# Side-chain changes at an antibody interface with a Trm112 family protein

A tryptophan in the target's C-terminal helix is the most distinctive residue of this site, which also takes in a second helix, short strands and charged loops. The target is a Trm112 family protein from Gammaproteobacteria, and the binder is an antibody Fv. Nothing here is measured in a laboratory: every structure and outcome is a computed prediction.

Target sequence: MDPRLLEILCCPITRRPLQELKSEVLDRVNKAIASGKVRNHGGAEIHESLAGALVTTDGDLVYPVRDGVPVLLEEECIHWAAFND

Starting binder: VH: QVQLQESGPGLVAPSQSLSITCTVSGFLLTDYAVNWVRQPPGKGLEWLGMIASEKSNYYNSALKSRLSISKDNSKSQVFLKMNSLHTDDTARYYCARVDQFQLAYWGQGTTVTVSS VL: DIVLTQSPASLSASVGETVTITCRASGNVQWGLAWYQQKQGKSPQLLVYYTDILDDGVPSRFSGSGSGTQYSLKINSLQPDDFGSYYCQHLNSSSATFGGGTKLEIK

Predicted complex (target, then binder):
Amino acid sequence: MDPRLLEILCCPITRRPLQELKSEVLDRVNKAIASGKVRNHGGAEIHESLAGALVTTDGDLVYPVRDGVPVLLEEECIHWAAFND
Amino acid sequence: QVQLQESGPGLVAPSQSLSITCTVSGFLLTDYAVNWVRQPPGKGLEWLGMIASEKSNYYNSALKSRLSISKDNSKSQVFLKMNSLHTDDTARYYCARVDQFQLAYWGQGTTVTVSS
Amino acid sequence: DIVLTQSPASLSASVGETVTITCRASGNVQWGLAWYQQKQGKSPQLLVYYTDILDDGVPSRFSGSGSGTQYSLKINSLQPDDFGSYYCQHLNSSSATFGGGTKLEIK
Repeated sequence: MDPRLLEILCCPITRRPLQELKSEVLDRVNKAIASGKVRNHGGAEIHESLAGALVTTDGDLVYPVRDGVPVLLEEECIHWAAFND
Repeated sequence: QVQLQESGPGLVAPSQSLSITCTVSGFLLTDYAVNWVRQPPGKGLEWLGMIASEKSNYYNSALKSRLSISKDNSKSQVFLKMNSLHTDDTARYYCARVDQFQLAYWGQGTTVTVSS
Repeated sequence: DIVLTQSPASLSASVGETVTITCRASGNVQWGLAWYQQKQGKSPQLLVYYTDILDDGVPSRFSGSGSGTQYSLKINSLQPDDFGSYYCQHLNSSSATFGGGTKLEIK
């Protein structure tokens, strides 16, 4: 992602800055998604692996990146706790 | 560059209150949580609490009744207050910034001695 | 609240040896476990986060591992600069916990 664009994006819920989720952590997220038990804030099950994601600076809220575009919608975010099952 | 610096009283009498200020630069307090950690001489690290947002304060349950954490976003300052001091509260006190579930940036710490 | 039990409390080793420090958690901490190094008189420094990911600039002779309630930090080919104290740590959005620490001393 263009670093200049990332500097101006913020979490729509908390207004905190967003960082690219590190690739090693993304691999862990995708393993959890493959288990079929991950739900987003809106309650939808997440079944497709993420090619990328943005995360709040405290690590609590995760937003998917689809086709290079961040999905910055409250209902689409995934709370970090959802990956711990 | 991200920096945190603690400033405290040095010496405090038992039963009094402790106030420590963490002054930050290189980031906004509205964007990041700040944690307080202490270390008694020769002992391990003890987490005291964090302030994540204006209304999201969390405390070590064993110390919660004596602790208060607050901040002033415009002054880039985080405050730790601890009441009813004991000599066991003698420690080096640190503030640290959270990045993706890790404490990557620490202040140098300030030593507080609780003694009569 | 998660409790972290770290062992050993102290360890003596020679340069060139391989050492392992363990951390047992009272519950599952897979995503929140970190390891810190603290040298005498200095602030803690991050080594490992998310169980096994090295922070930038940390030598590859450090490695983390674990799952569930059992976690380890391994230091291969111990160097003089590695002596100090080591702490495991769990952090989430509302709490943090440190292990009791391991003091690694030169033999």

Numbering is sequential along each chain rather than by an antibody scheme. Binder residues are labelled heavy-chain or light-chain, and all others belong to the target. Each trial modifies the running best, initially the starting design, and is compared with it.

## The heavy chain and the target's loops

The first trial puts asparagine in place of heavy-chain Asp31 and tyrosine in place of heavy-chain Gln100. The aspartate lies against Pro17 and makes a backbone hydrogen bond to Thr57. The glutamine hydrogen-bonds to Gln19, rests on Val55 and pairs backbones with Thr57. Modeling suggests that the binder loses much of its affinity. No reliable bound arrangement emerges, and neither change can be blamed individually.

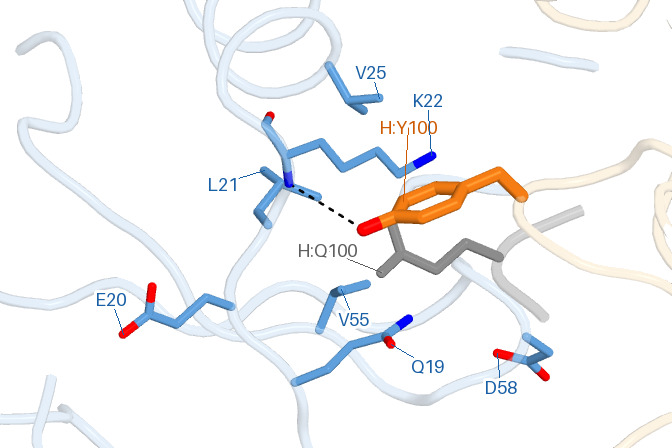
Tyrosine in place of heavy-chain Gln100 near target Gln19, Lys22 and Val55, with the old side chain gray, the new one orange and target residues blue. Here and below, any dashes link polar atoms that lie close in one sampled model; the discussion ignores those that don't recur across predictions.

The next trial places lysine in place of heavy-chain Ala33, a CDR-H1 residue that only grazes Arg16. Taken alone, this variant may well bind far more tightly than the running best, by prediction. The lysine forms a salt bridge with Asp60, and the pose shifts, bringing heavy-chain Thr30 and Ser53 to Arg16 and pairing the heavy-chain Asp31 backbone with that of Asp58. A long, positive side chain probably suits this acidic loop, which alanine cannot reach. The lysine is carried forward.

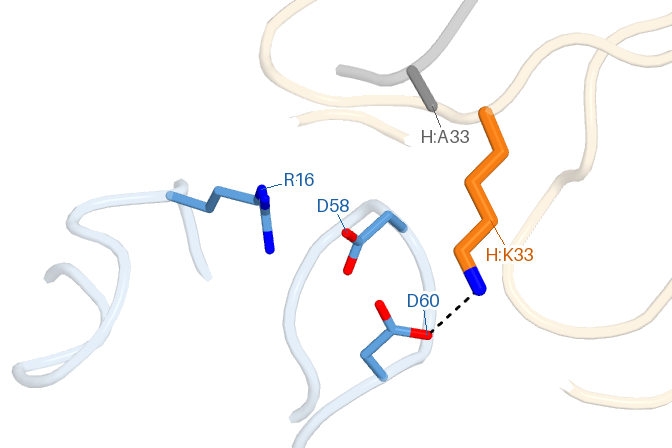
Lysine in place of heavy-chain Ala33, with target Arg16, Asp58 and Asp60.

## The helical face and the neighboring strands

Glutamate in place of light-chain Gln30 alters a CDR-L1 position with no stable target contact. The change appears beneficial to predicted binding. The glutamate only brushes Arg28, while heavy-chain Phe101 moves from Lys22 and Val25 onto Gly59 and Trp80. Attraction to the arginine is a plausible cause, although no salt bridge forms. This variant becomes the running best.

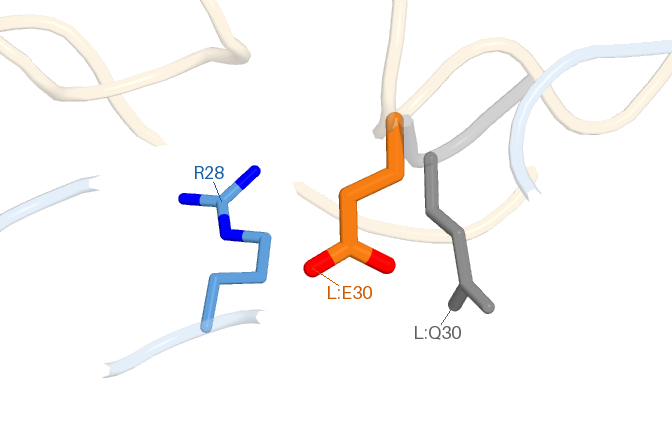
Glutamate in place of light-chain Gln30, with target Arg28.

One trial combines tyrosine in place of heavy-chain Phe101, which sits on Gly59 and Trp80, with serine in place of light-chain Asn92, which lies against Asn84 and Asp85. The modeled variant engages the target less strongly than the running best. The tyrosine holds no lasting contact, and the serine merely skims Ala81 and Asp85. A hydroxyl may be unwelcome beside Trp80, or serine may be too short, but the trial does not separate the two.

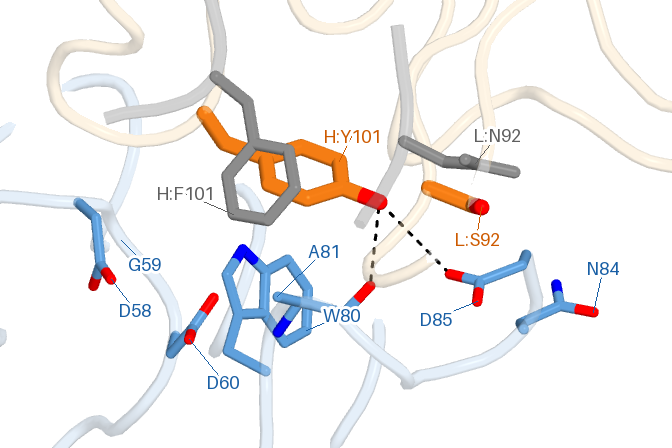
Tyrosine in place of heavy-chain Phe101 and serine in place of light-chain Asn92, with target Gly59, Trp80, Asn84 and Asp85.

Tyrosine in place of heavy-chain Gln100 is next tested alone, with the CDR-H3 glutamine now resting on Val55. Under this change, predicted affinity goes down. The tyrosine contacts Lys22 and Val55 and hydrogen-bonds to the Glu20 backbone, but light-chain Trp31 leaves Val29 and light-chain Gly32 releases Asn84. The ring may fit only by disturbing the binder's seating elsewhere.

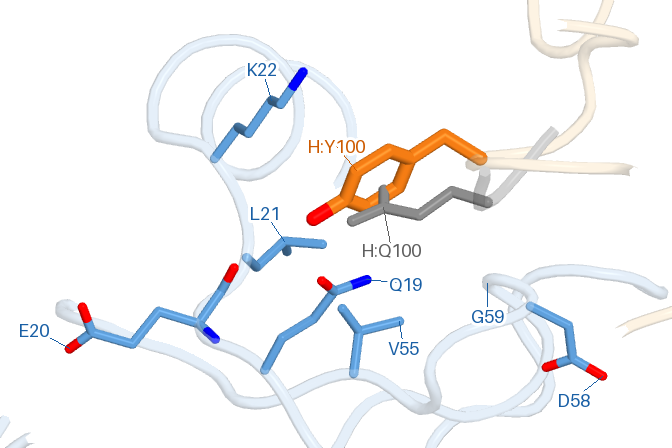
Tyrosine in place of heavy-chain Gln100, with target Glu20, Lys22 and Val55.

Aspartate in place of heavy-chain Glu54 shortens a CDR-H2 side chain that forms a salt bridge with Arg16 but also lies near the like charges of Asp58 and Asp60. Modeling suggests that the binder retains its affinity. The aspartate scarcely reaches Arg16, so lost attraction and relieved repulsion may cancel.

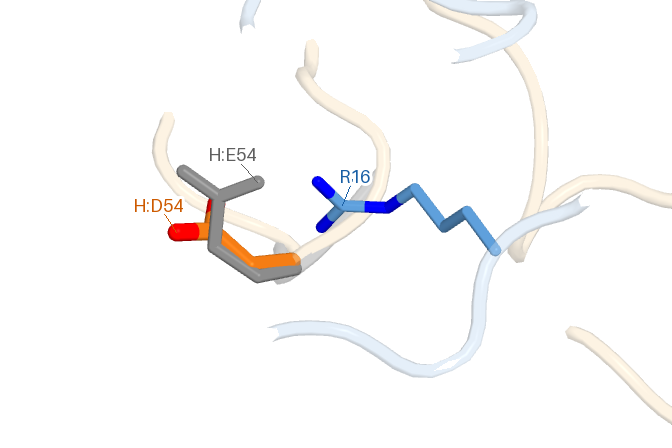
Aspartate in place of heavy-chain Glu54, with target Arg16.

Phenylalanine in place of heavy-chain Gln100 sets a ring without a hydroxyl at the Val55 contact. This variant is predicted to bind far less tightly than the running best. The ring lies on Gln19 and Val55, while the light chain loses contacts with Val29, Asn84 and Asp85. Aromatic bulk is the likely problem, and phenylalanine cannot offset it with a side-chain hydrogen bond.

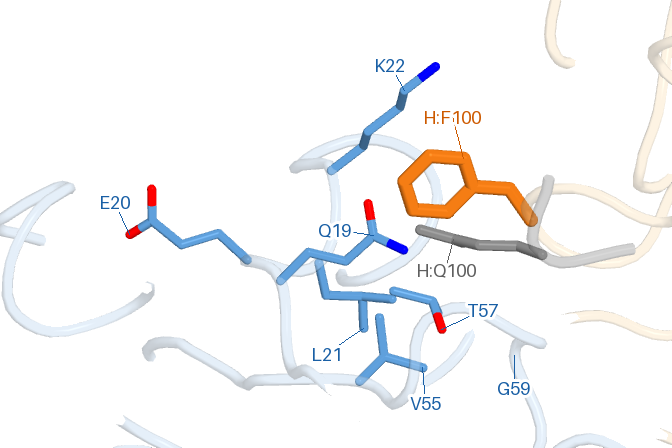
Phenylalanine in place of heavy-chain Gln100, with target Gln19, Lys22 and Val55.

## Backbone contacts and the nonpolar patch

Alanine in place of heavy-chain Thr30 is paired with aspartate in place of light-chain Gly32. The original residues make backbone hydrogen bonds to Arg16 and Asn84, respectively. The pair appears inconsequential for predicted binding. Alanine keeps the bond to Arg16, which evidently needs no threonine side chain, while aspartate is only marginally in contact with Asn84. Heavy-chain Ser53 and Glu54 lose their hold on Arg16, perhaps offset by new backbone bonds nearby.

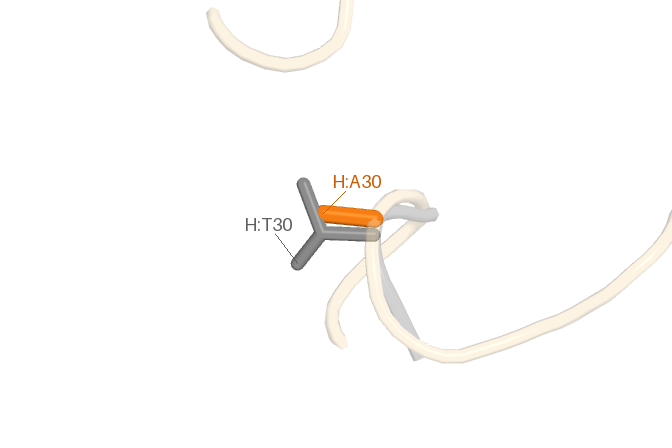
Alanine in place of heavy-chain Thr30, with no target residue near enough to draw.

Aspartate in place of light-chain Gly32 is then tried alone at the same Asn84 contact. In the model, this variant engages the target about as strongly as the running best. Both this position and light-chain Leu91 lose their backbone bonds to Asn84, which suggests that those bonds are dispensable.

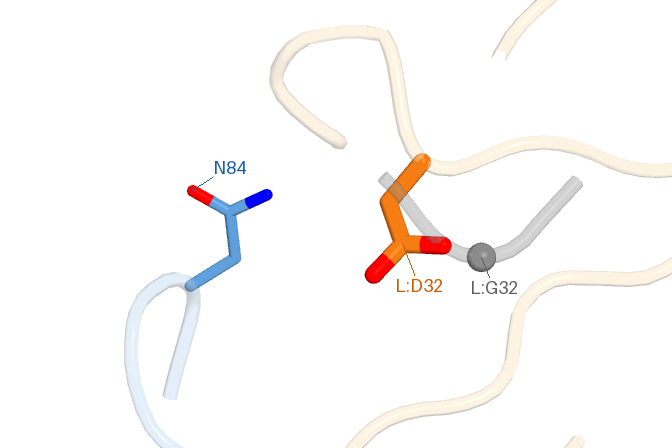
Aspartate in place of light-chain Gly32, with target Asn84.

Leucine in place of heavy-chain Phe101 removes the ring that lies on Gly59 and Trp80. Under this change, computed affinity holds steady. Leucine still meets Trp80, so the position seems to need a nonpolar surface rather than an aromatic one in particular.

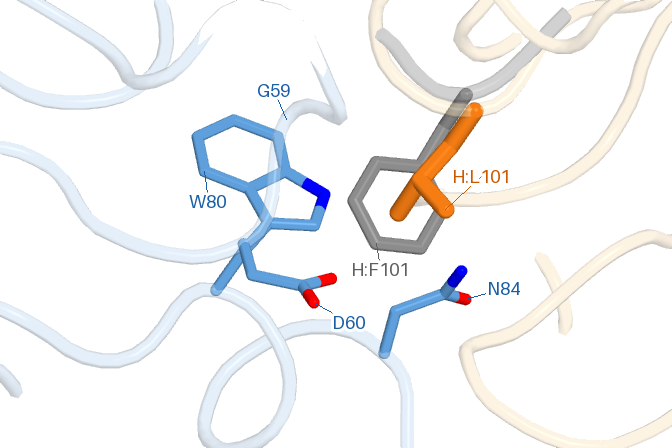
Leucine in place of heavy-chain Phe101, with target Gly59 and Trp80.

Tyrosine in place of light-chain Ile53 enlarges a CDR-L2 residue that nestles against Glu24 and Val25. Modeling suggests that the binder loses affinity. The tyrosine keeps Glu24 but gives up Val25, and new hydrogen bonds elsewhere do not compensate. A compact aliphatic side chain probably fits this helix surface better.

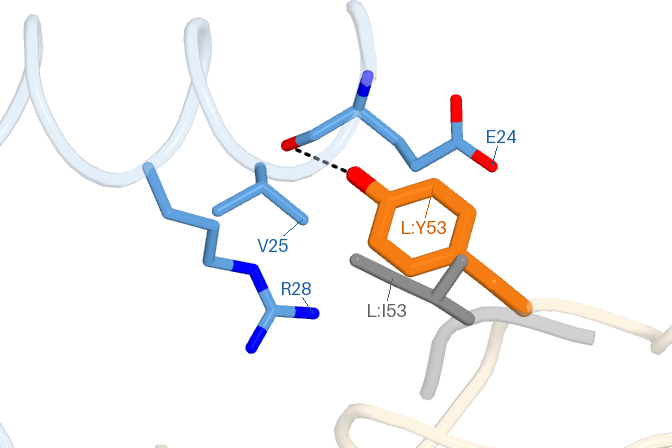
Tyrosine in place of light-chain Ile53, with target Glu24, Val25 and Arg28.

Isoleucine in place of light-chain Leu91 alters a CDR-L3 residue whose backbone hydrogen-bonds to Asn84. By prediction, this variant may well bind less tightly than the running best. The isoleucine makes no sustained contact, but the same bond was lost without cost earlier, so the contacts do not explain the result. Branching next to the backbone may distort the loop.

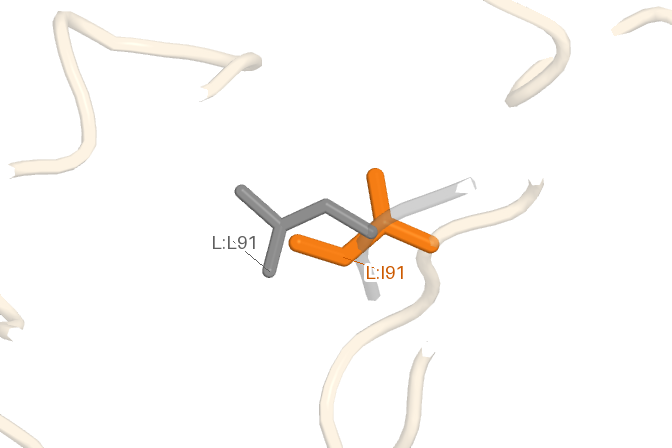
Isoleucine in place of light-chain Leu91, with no target residue near enough to draw.

## The rim and the Val55 contact

Lysine in place of heavy-chain Thr30 adds charge where the backbone bonds to Arg16. The change appears inconsequential for modeled binding. The bond persists and the lysine finds no partner, consistent with a side chain that points away from the target.

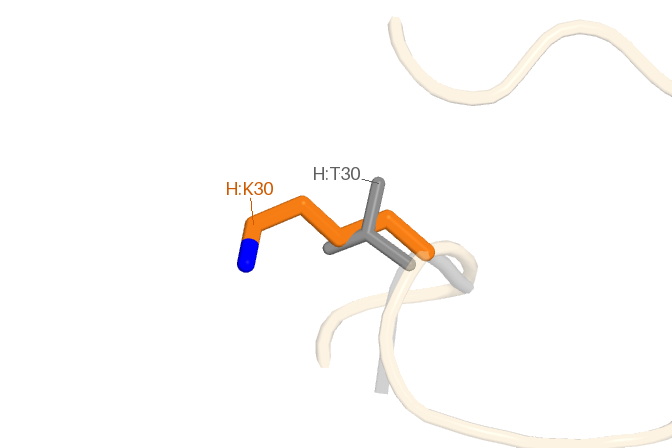
Lysine in place of heavy-chain Thr30, with no target residue near enough to draw.

Leucine in place of light-chain Asp55 removes a charge in glancing contact with Lys22. The variant is expected to engage the target about as strongly as the running best. Leucine makes no regular contact, and the aspartate was probably too peripheral to contribute.

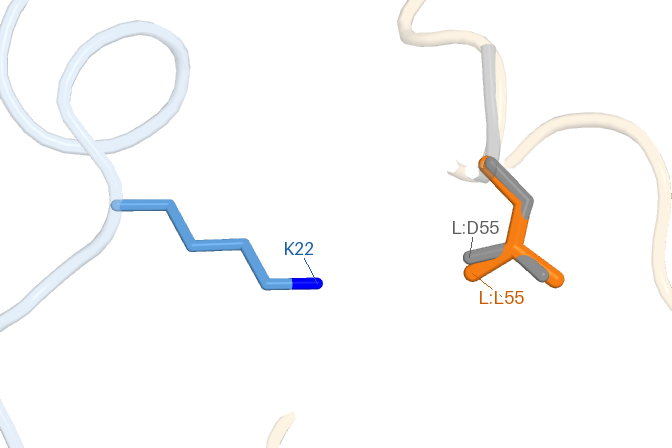
Leucine in place of light-chain Asp55, with target Lys22.

Tyrosine in place of heavy-chain Gln100, on Val55, is combined with aspartate in place of light-chain Gly32, at Asn84. Under these changes, predicted affinity falls sharply. The tyrosine spreads across Gln19, Leu21, Lys22, Val25 and Val55 and adds backbone hydrogen bonds, while the aspartate hardly meets Asn84. Heavy-chain Ser53 and Glu54 disengage from Arg16. Given the single changes, tyrosine is the likelier cause, although the combination fares worse than either.

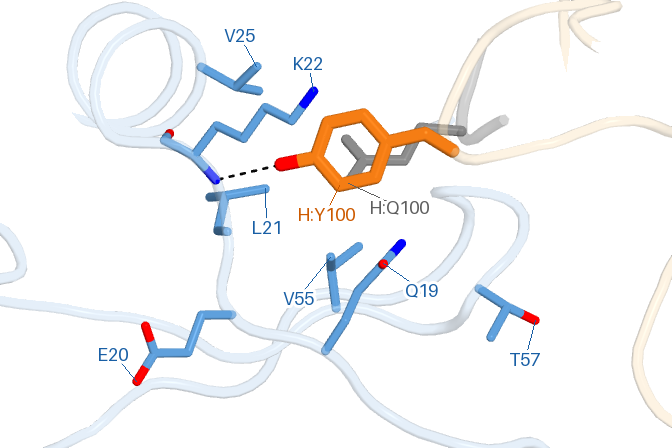
Tyrosine in place of heavy-chain Gln100, with target Gln19, Leu21, Lys22, Val25 and Val55.

Tyrosine in place of heavy-chain Gln100, on Val55, is also paired with alanine in place of heavy-chain Thr30, whose backbone holds Arg16. Modeling suggests a large loss of affinity. Alanine preserves its bond, the tyrosine reaches Leu21, Lys22, Val25 and Val55, and heavy-chain Ser53 and Glu54 again disengage. That disengagement was tolerated in a variant without the tyrosine, so the ring remains the likelier culprit despite its extensive contacts.

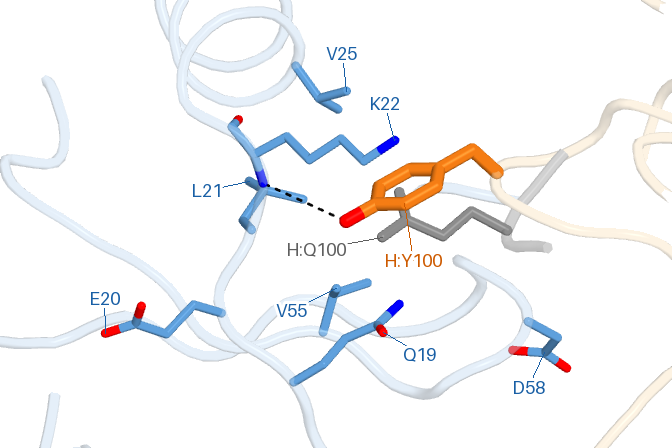
Tyrosine in place of heavy-chain Gln100, with target Leu21, Lys22, Val25 and Val55.

## Around Arg28 and Thr57

Aspartate in place of light-chain Glu30 accompanies leucine in place of light-chain Tyr50. The glutamate brushes Arg28, and the tyrosine lies on Val25 and Trp80 with a backbone hydrogen bond to Arg28. This variant may well bind more tightly than the running best, according to the model. Leucine preserves the tyrosine's contacts, aspartate gains a backbone hydrogen bond to Arg28, and heavy-chain Phe101 reaches Val25. Smaller side chains may let the helix settle closer, but neither change can be credited alone. Both are carried forward.

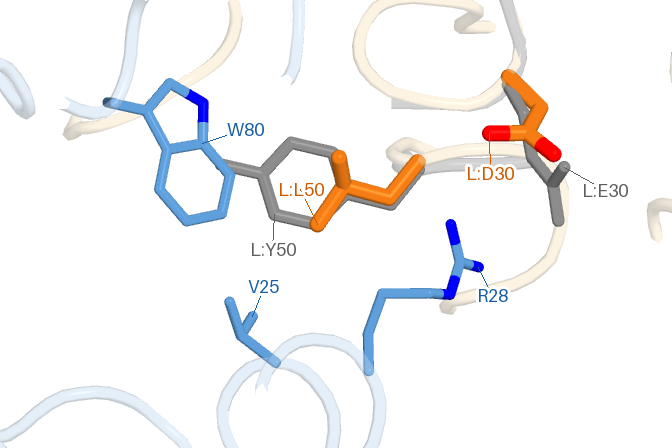
Leucine in place of light-chain Tyr50 and aspartate in place of light-chain Glu30, with target Val25, Arg28 and Trp80.

Arginine in place of heavy-chain Tyr32 changes a CDR-H1 residue that leans on Thr57. It appears inconsequential for predicted binding. The arginine keeps that contact and hydrogen-bonds to the Thr57 backbone, but light-chain Asp52 loses its salt bridge with Arg28. Gains and losses may balance.

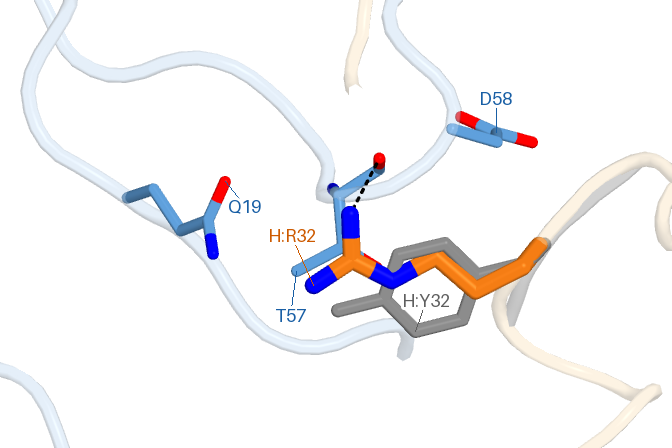
Arginine in place of heavy-chain Tyr32, with target Gln19, Thr57 and Asp58.

## What the target wants from a binder

The best design overall carries heavy-chain Lys33 with light-chain Asp30 and Leu50. It is predicted to bind far better than the starting design, with a confidently modeled interface.

Final binder: VH: QVQLQESGPGLVAPSQSLSITCTVSGFLLTDYKVNWVRQPPGKGLEWLGMIASEKSNYYNSALKSRLSISKDNSKSQVFLKMNSLHTDDTARYYCARVDQFQLAYWGQGTTVTVSS VL: DIVLTQSPASLSASVGETVTITCRASGNVDWGLAWYQQKQGKSPQLLVYLTDILDDGVPSRFSGSGSGTQYSLKINSLQPDDFGSYYCQHLNSSSATFGGGTKLEIK

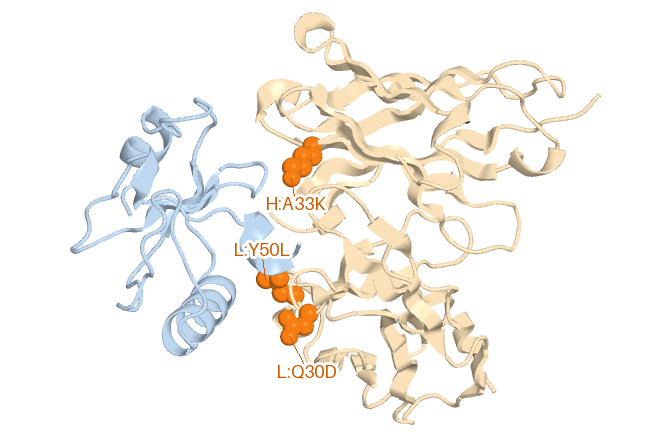
The whole final complex, with the target pale blue, the binder pale orange and side chains that differ from the start as orange spheres.

The predictions favor matching charges on either side of a nonpolar patch. Heavy-chain Lys33, opposite Asp58 and Asp60, gives the largest computed gain. On the helical face, an acidic residue at light-chain position 30 is favored near Arg28, while light-chain Asp52 and Asp56 form salt bridges with Arg28 and Lys22.

The patch around Val25 and Trp80 favors nonpolar partners: phenylalanine or leucine at heavy-chain position 101, and light-chain Leu50 and Ile53. Light-chain Trp31 also covers Trp80, and light-chain Asn92 and Ser93 hydrogen-bond to Asp85. Beside Gln19 and Val55, the slender, polar heavy-chain Gln100 is preferred to either ring tried.

The predictions argue against those rings, tyrosine at light-chain position 53, isoleucine at light-chain position 91, and heavy-chain Tyr101 combined with light-chain Ser92. Heavy-chain positions 30, 32 and 54 and light-chain positions 32 and 55 accept the single changes tried without predicted gain. Added contacts are a poor guide here when they come from a bulky side chain that unsettles the rest of the interface.